# Shaping a minibinder against 2-C-methyl-D-erythritol 2,4-cyclodiphosphate synthase

The target was bacterial 2-C-methyl-D-erythritol 2,4-cyclodiphosphate synthase, an enzyme of isoprenoid precursor synthesis. The binding site lay mainly along one helix and took in neighboring loops.

Target sequence: MNLRIGHGYDIHRTAPDRLMVLGGVHFADCDFGLEGHSDADALTHAICDALLGAAALPDIGHFFPNTDPAYKDINSQILLQLTAAALRERGLEIINFDATLIAERPKISPRLSEMRANLAASAGISIDQVGLKATTNEGVDEIGRGLAIAAHAVALVVRL

Starting binder, 63 residues: QNINYPPNMSPEFLERKLEALVEDEEAPIELFEEAVEAYKDDPEKGKIAKEYLEKFKEVLKKR

The two are predicted to dock like this:
């Protein structure tokens, strides 16, 4: 059995003049977003890093450098598509991934279905292979004060 | 313009997204209705959106 596990973590500062994009969903009722070179989708980035880690590949920052103009404000679902393609090119298949988004705002639960559908479509897997949940940081530290949003992800892949 | 259903979404991605939503027990029908509205003037994506809305309505009858 050639199972491999990966973990990803990403954190982005909140910013008033950015769109809030998480799991490929634009939260239009949120009046702030996240800083970043891409669309700053911290959840999708953590998932990419988990997948790359399961493949023992460099993290998303090395694969898609912030200094490259081709990746400025790029849609992070494209980054996930490229990540999934890189795994398949190397004979790896995604079994599942699971992620936790840590955010005080926006409210995530009304959009979980759409977020999971975007992630599944981007990765080329079934929605039942995409676990997703959200929690606040209970008012603790900079995340709990609404100054940042973070995500953790784990991925399981198999060499076929 | 609906940012979650942008004009440049490929028909293939739209189909995968809507198929994933049909399989989700908690998907709200509004997500399918939004796709139909967003692509009402796109013959290919409009057809896909309408087909998956009807497919989802059949799934709801069986719940």
């Amino acid at each position: 059995m050639n199972l491999r596990i990966g973990h990803g973590y990403d954190i982005h500062r909140t910013a008033p003049d950015r769109l809030m994009v998480l799991g490929g969903v634009h939260f239009a009722d949120c009046d702030f977003g996240l800083e970043g070179h891409s669309d700053a989708d911290a959840l999708t980035h953590a998932i990419c890093d988990a997948l790359l880690g399961a493949a023992a590949l460099p993290d998303i920052g090395h694969f898609f450098p912030n200094t490259d103009p081709a990746y400025k404000d790029i849609n992070s679902q494209i980054l996930l598509q490229l990540t999934a393609a890189a795994l398949r090119e190397r004979g790896l298949e995604i079994i599942n991934f699971d992620a936790t988004l840590i955010a005080e705002r926006p409210k995530i639960s009304p959009r979980l279905s759409e977020m999971r559908a975007n992630l599944a479509a981007s990765a080329g897997i079934s929605i039942d292979q995409v676990g997703l949940k959200a929690t606040t940081n209970e008012g603790v530290d900079e995340i709990g004060r609404g100054l940042a949003i973070a995500a953790h992800a784990v991925a399981l892949v198999v060499r076929l | 313009q609906n940012i979650n259903y942008p004009p440049n979404m490929s028909p293939e991605f739209l189909e995968r997204k809507l198929e994933a939503l049909v399989e989700d027990e908690e998907a709200p029908i509004e997500l399918f209705e939004e796709a139909v509205e967003a692509y009402k003037d796109d013959p290919e994506k409009g057809k896909i959106a309408k087909e998956y809305l009807e497919k989802f309505k059949e799934v709801l009858k069986k719940r």

All structures and outcomes here were predicted by a structural model and have not been verified by measurement. Throughout, replaced residues belong to the binder, and the residues they touch belong to the target.

## The first helix and its neighbors

Round 1 combined Phe13Tyr, Lys17Arg and Glu26Phe. Phe13 had rested on target Ala121 and Ser122, Lys17 had formed a salt bridge with Glu114 and a hydrogen bond with Asn118, and Glu26 had grazed Ser113. The variant ranked far worse than the start. It had no reliable pose, so no new contacts could be read.

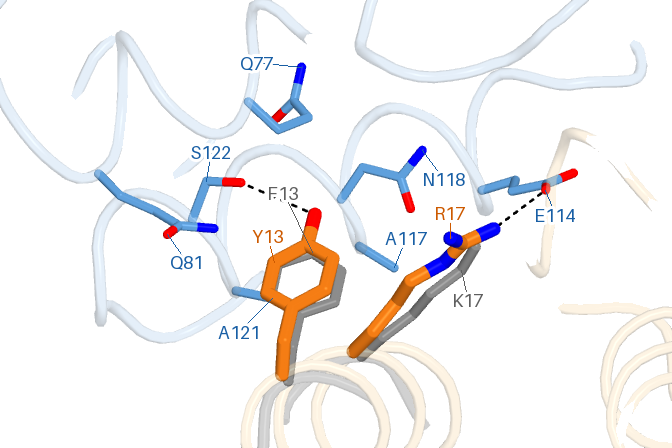
Phe13Tyr and Lys17Arg near target Glu114, Asn118, Ala121 and Ser122, with old side chains gray, new ones orange and target residues blue. Here and below, any dashes link polar atoms that lie close in one sampled model; the discussion ignores those that don't recur across predictions.

Round 2 introduced Arg16Met, Lys17Trp and Ala20Arg. Arg16 had hydrogen-bonded to the backbone of target Ala121, Lys17 had paired with Glu114, and Ala20 had sat against Ala117 and Ile127. By the model, this design was much less likely to bind, and its placement was uncertain. Methionine and tryptophan could not supply the original charges, and arginine may have crowded the space around position 20.

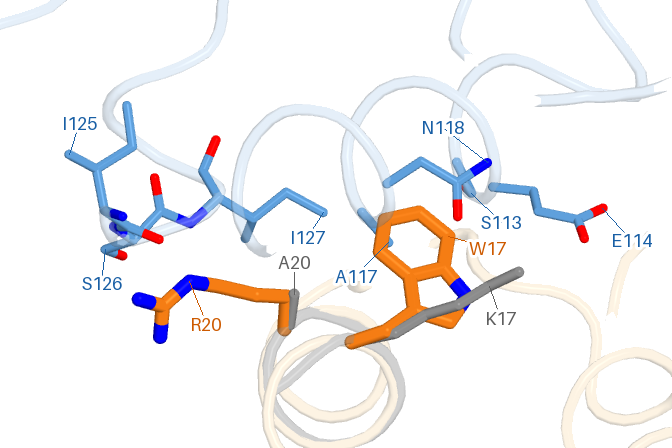
Lys17Trp and Ala20Arg, overlaid on the earlier pose, near target Glu114, Ala117 and Ile127.

In round 3, Arg16Leu and Lys17Val altered the same polar pair, alongside Glu23Thr and Asp24Ser. Glu23 had brushed target Ser126 and Ile127, while Asp24 had made a hydrogen bond to Ser113 and a salt bridge to Arg116. The variant underperformed badly in silico, with no settled pose. Removing the binder's side of both salt bridges was a plausible cause.

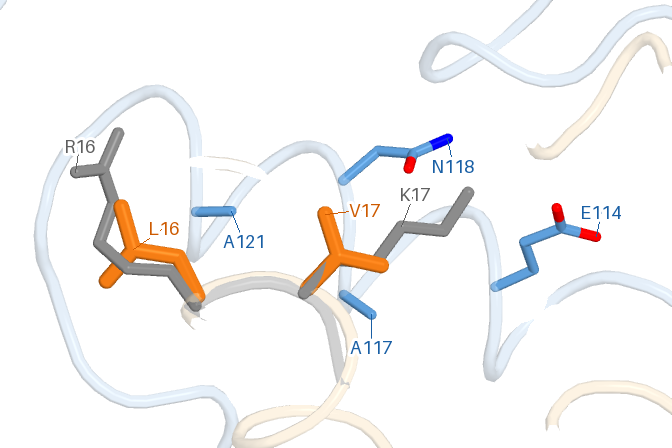
Lys17Val and Arg16Leu, overlaid on the earlier pose, near target Glu114, Asn118 and Ala121.

Round 4 brought Ile3His, Leu21Val and Leu31Asn. The old side chains had lain against target His26, the Ser113–Ala117 pair and Glu114, respectively. The combination was computed to be strongly unfavorable, and the model could not place it reliably. Each replacement was shorter or more polar, so lost nonpolar packing may have mattered.

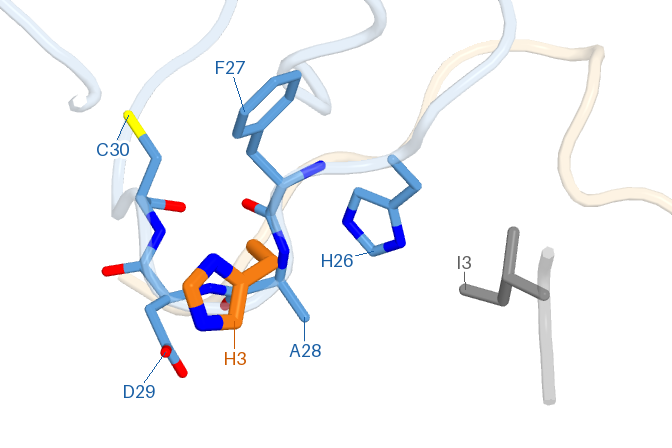
Ile3His, overlaid on the earlier pose, near target His26, Phe27 and Ala28.

Phe13Met, Lys17Val and Leu31Tyr made up round 5, changing the ring on target Ala121 and Ser122 and two side chains that met Glu114. The design ranked far worse and lacked a dependable pose. Valine could not replace the lysine's salt bridge, though its share of the loss was unclear.

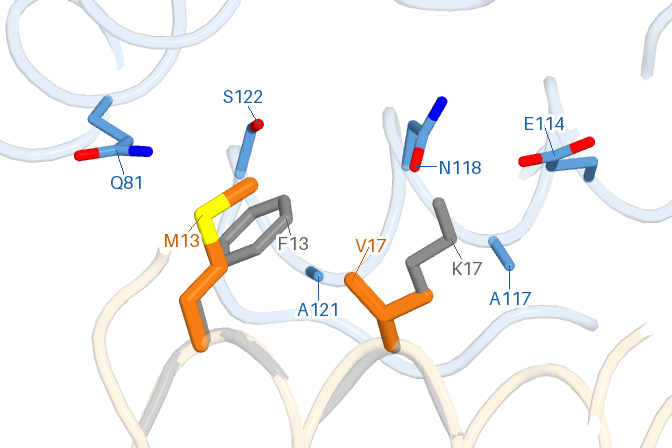
Phe13Met and Lys17Val, overlaid on the earlier pose, near target Glu114, Asn118 and Ser122.

Round 6 joined Phe13Leu, Arg16Ile, Glu23Leu and Leu31Trp, at positions that had touched target Ala121, Ser122, Ile127 and Glu114. Binding became much less likely by the model, which found no clear arrangement. Greasy side chains apparently did not make up for the lost ring and hydrogen bond.

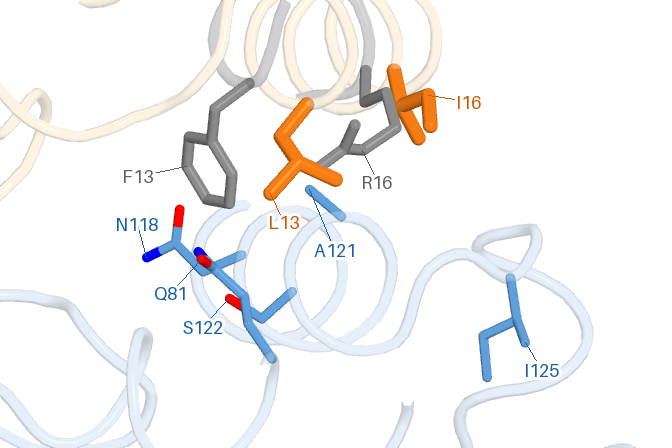
Phe13Leu and Arg16Ile near target Asn118, Ala121 and Ser122.

Round 7 combined Ile3Pro, Phe13Tyr and Glu26Tyr, where the old residues had met target His26, Ala121 with Ser122, and, lightly, Ser113. It outperformed the start by a wide margin in silico and became the best design so far, with all three replacements carried forward.

Pro3 kept the His26 contact. Tyr13 retained the ring's packing, reached Gln81, and hydrogen-bonded to Ser122 and the backbone of Asn118. The Tyr26 backbone bonded to Ser113. Elsewhere, binder Asn4 settled against target Val25 and His26, and binder Glu34 approached the like-charged target Glu114. The tyrosine hydroxyl at 13 plausibly helped by anchoring a ring that already fitted. Yet Phe13Tyr had also appeared in round 1, so the accompanying replacements mattered.

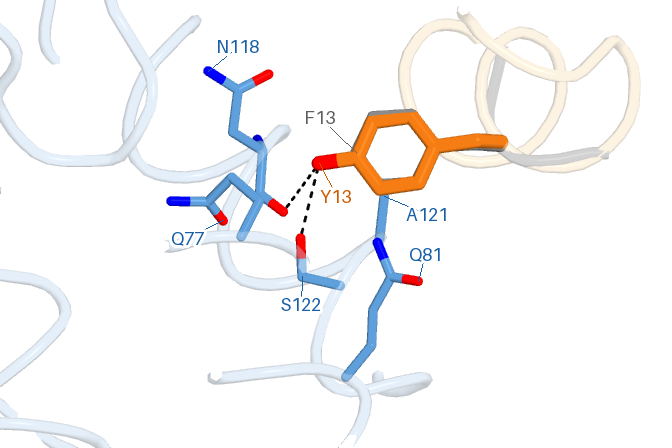
Phe13Tyr near target Gln81, Asn118, Ala121 and Ser122.

## The contacts along the target helix

Round 8 tried Glu23Tyr, Ala27Thr and Leu31Lys. The first two positions had only skimmed target Ile127 and Ser113, while Leu31 had leaned on Glu114. The variant ranked far below the best design so far, without a trustworthy pose. A positive charge near Glu114 was evidently not enough to offset the other effects.

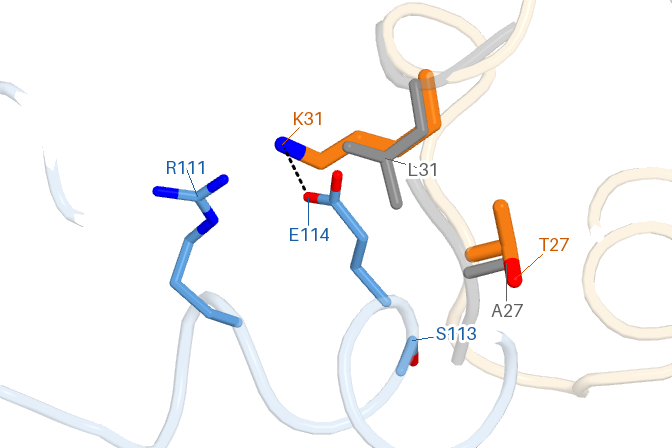
Leu31Lys and Ala27Thr near target Arg111, Ser113 and Glu114.

In round 9, Pro3Asn, Tyr13Leu and Leu31Ala changed the contact with target His26, the hydrogen bonds to Asn118 and Ser122, and the packing on Glu114. These were computed to be highly unfavorable together, and the pose was unresolved. Leucine had no hydroxyl and alanine offered little surface, either of which could have contributed.

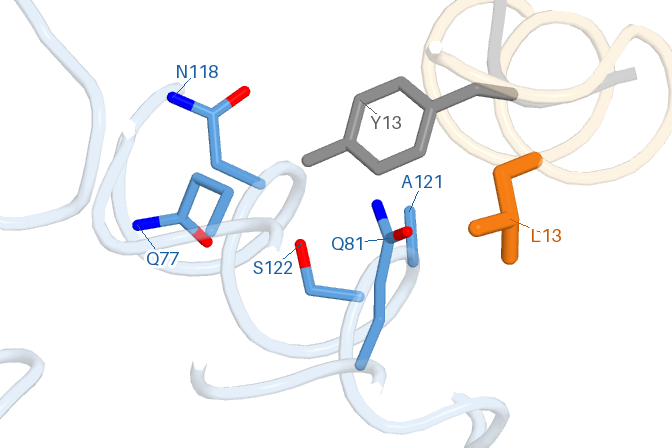
Tyr13Leu near target Gln81, Asn118 and Ser122.

Round 10 comprised Arg16Glu, Lys17Gly, Ala20Glu and Tyr26Asn, whose predecessors had engaged target Ala121, Glu114 with Asn118, Ala117 with Ile127, and Ser113. The design underperformed severely in silico and could not be placed with confidence. Glycine may have loosened the helix, while glutamate at 20 would have faced a nonpolar patch.

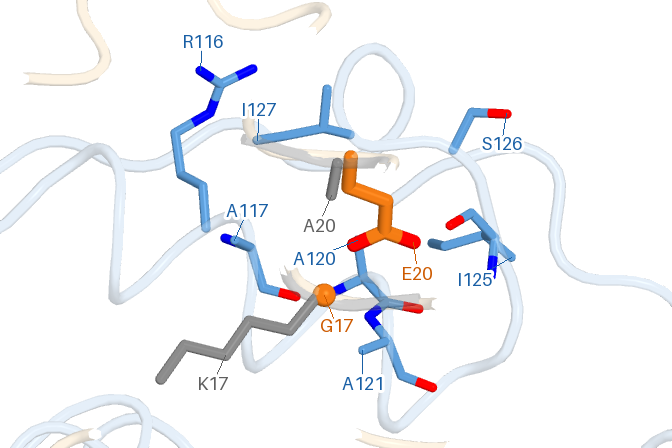
Lys17Gly and Ala20Glu, overlaid on the earlier pose, near target Arg116, Ala117 and Ile127.

Round 11 revisited Arg16Leu and Lys17Val, the positions bonded to target Ala121, Glu114 and Asn118, and added Ala20Tyr opposite Ala117 and Ile127. The model rated it much less likely to bind and gave no firm pose. All three replacements tried at 20 had been larger than alanine, suggesting limited room, but each had come with the loss of Arg16 and Lys17.

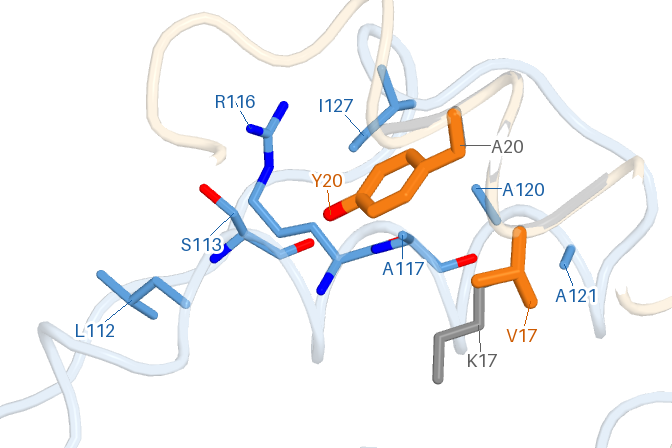
Ala20Tyr and Lys17Val, overlaid on the earlier pose, near target Arg116, Ala117 and Ile127.

## The rim and the central contacts

Round 12 made Glu25Pro, Phe32Leu, Asp42Asn and Phe56Ala, at positions with no lasting target contact. The variant ranked better, and all four passed into the new best design so far.

The new residues also stayed off the target. However, binder Glu34 gained a salt bridge to target Arg111, while binder Asn4 lost a contact with target Glu114 and binder Tyr26 lost its bond to Ser113. Proline may have stiffened the loop, or the binder's helices may have shifted; the contacts did not single out a cause.

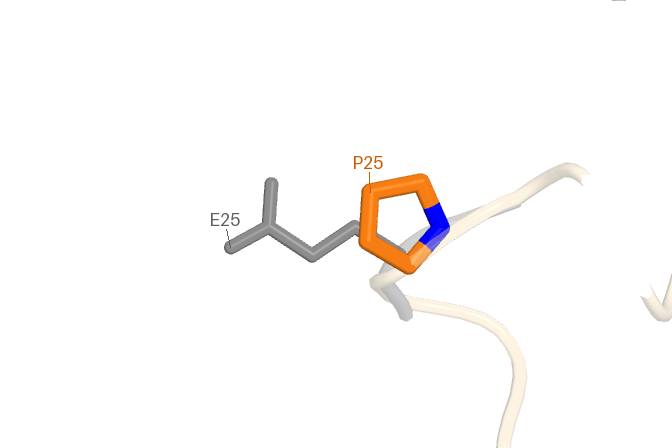
Glu25Pro, with no target residue close enough to be drawn.

Round 13 paired Lys17Tyr and Tyr26Asp with the reversions Pro25Glu and Asn42Asp. Lys17 had bonded to target Glu114 and Asn118, Tyr26 had grazed Ser113, and the others had made no steady contact. The result was computed to be strongly unfavorable. Tyr17 lay across Glu114, Ala117 and Asn118 without the lysine's bonds, and the salt bridge from binder Glu34 to target Arg111 disappeared. Binder Tyr13 gained a hydrogen bond to Asn118, but this and the new packing seemingly could not replace the charge pairs.

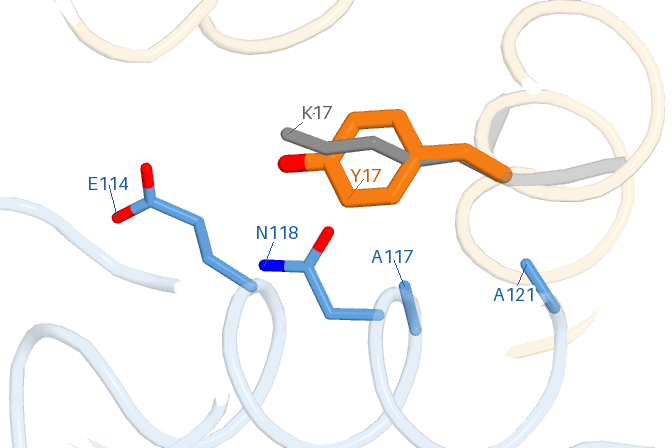
Lys17Tyr near target Glu114, Ala117 and Asn118.

Pro3Ser, Tyr13Met, Lys17Phe and Asn42Asp formed round 14. The first three positions had held target His26, Asn118 with Ser122, and Glu114 with Asn118; Asn42 had stood clear. The design ranked far worse, with no convincing pose. Neither methionine nor phenylalanine could reproduce the hydrogen bonds to Asn118, a likely part of the cost.

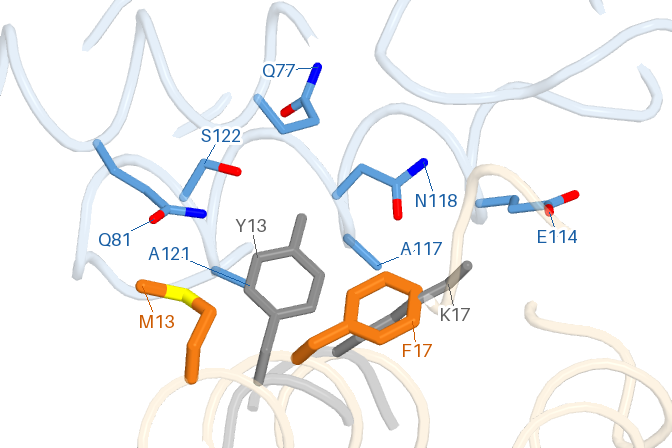
Tyr13Met and Lys17Phe near target Glu114, Asn118 and Ser122.

Round 15 introduced Tyr5Phe, Glu15Arg and Lys50Arg, of which only position 5 had touched the target, faintly, at Glu114. It underperformed the best design so far in silico. Phe5 kept that faint contact and the arginines made no steady ones, but binder Glu34 lost its bridge to target Arg111, pointing to an indirect effect.

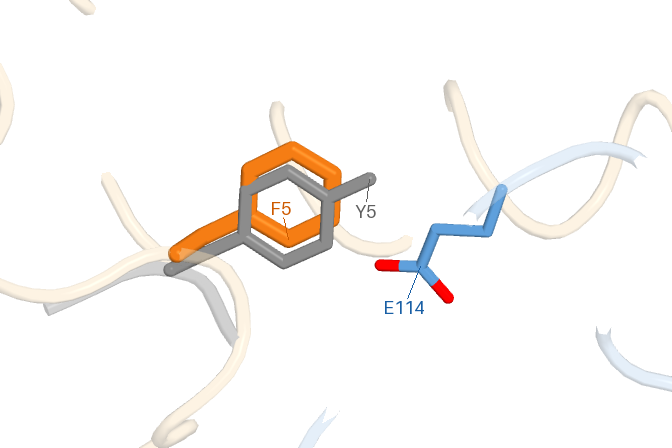
Tyr5Phe near target Glu114.

## The N-terminal loop and the first helix

Round 16 combined Asn4Met, Lys17Gly and Ala27Tyr. Asn4 had nestled against target Val25 and His26 and bonded to the His26 backbone, Lys17 had paired with Glu114, and Ala27 had brushed Ser113. By the model, binding was far less likely and the pose indeterminate. Polar anchors on both the target's loop and its helix had been removed at once, which may explain this.

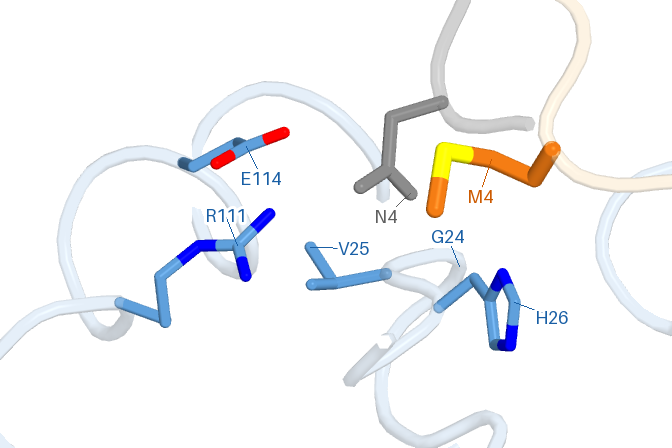
Asn4Met near target Gly24, Val25 and His26.

Round 17 tested Tyr5Phe, Tyr13Phe and Glu19Gln. Tyr5 had skimmed target Glu114, Tyr13 had bonded to Asn118 and Ser122, and Glu19 had no steady partner. These conservative replacements were computed to be very unfavorable, leaving no reliable pose. Since a pose had survived Tyr5Phe in round 15, the missing hydroxyl at 13 was the likeliest cause, although Glu19Gln could not be excluded.

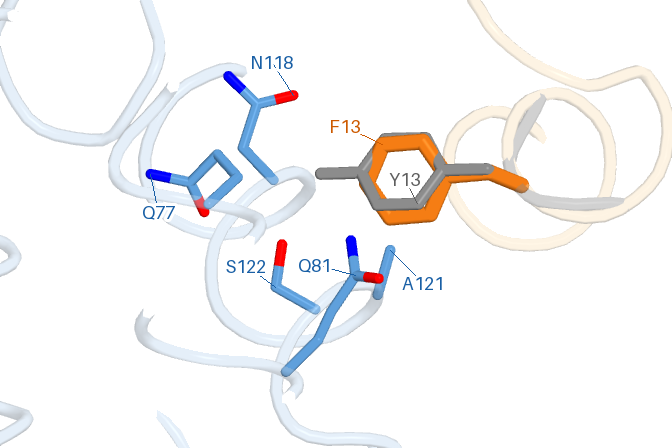
Tyr13Phe, overlaid on the earlier pose, near target Asn118, Ala121 and Ser122.

Round 18 brought together Met9Lys, Tyr13Met and Lys17Tyr. Met9 had made no lasting contact, whereas Tyr13 and Lys17 had bonded to target Ser122, Asn118 and Glu114. The variant ranked far worse. Lys9 found a hydrogen bond to Asn118, but Met13 touched only Gln81, and Tyr17 packed without a salt bridge. Binder Pro3 and Asn4 also lost contacts with the target's Val25–His26 loop, suggesting that one new bond could not maintain the original seating.

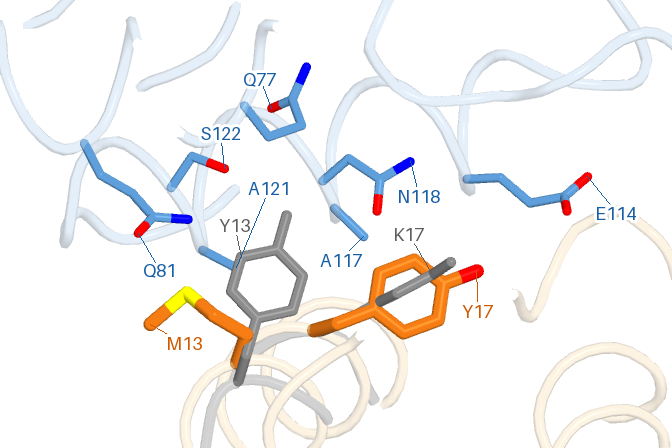
Lys17Tyr and Tyr13Met near target Gln81, Glu114, Asn118 and Ser122.

## What the predictions favor at this site

The best design overall came from round 12. It ranked far better than the start, had a confidently predicted interface, and carried Ile3Pro, Phe13Tyr, Glu25Pro, Glu26Tyr, Phe32Leu, Asp42Asn and Phe56Ala.

Final binder: QNPNYPPNMSPEYLERKLEALVEDPYAPIELLEEAVEAYKDNPEKGKIAKEYLEKAKEVLKKR

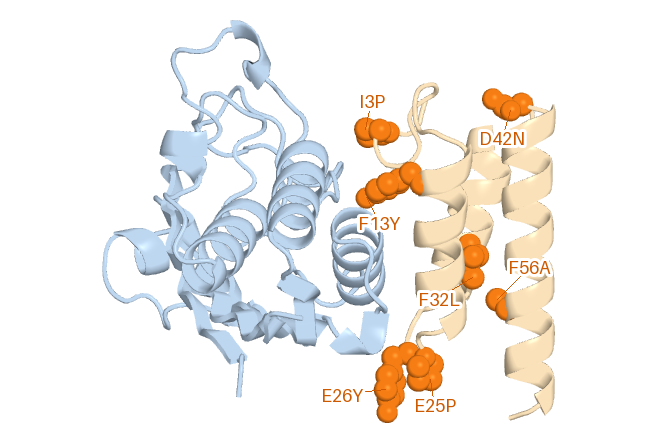
The whole final complex, with the target pale blue, the binder pale orange and side chains that differ from the start as orange spheres.

Because replacements always came in groups, preferences at single positions remain inferences. At the center, the predictions favor binder Tyr13, with its ring on target Ala121 and Ser122 and hydrogen bonds to Ser122 and the Asn118 backbone. They also favor Lys17, pairing with target Glu114 and Asn118, and Arg16, donating a hydrogen bond to the Ala121 backbone.

Around these, they favor a small binder Ala20 against target Ala117 and Ile127, and leucines at 21 and 31 for packing. Acidic binder residues at 24 and 34 suit target Arg116 and Arg111, while binder Pro3 and Asn4 hold the target's Val25–His26 loop.

The predictions argue against trading the polar anchors for greasy side chains, enlarging position 20, or replacing Lys17, which fared far worse in every combination tried, even with arginine. Positions away from the target also deserve care, since changes there coincided with both the gain and the loss of the Arg111 salt bridge.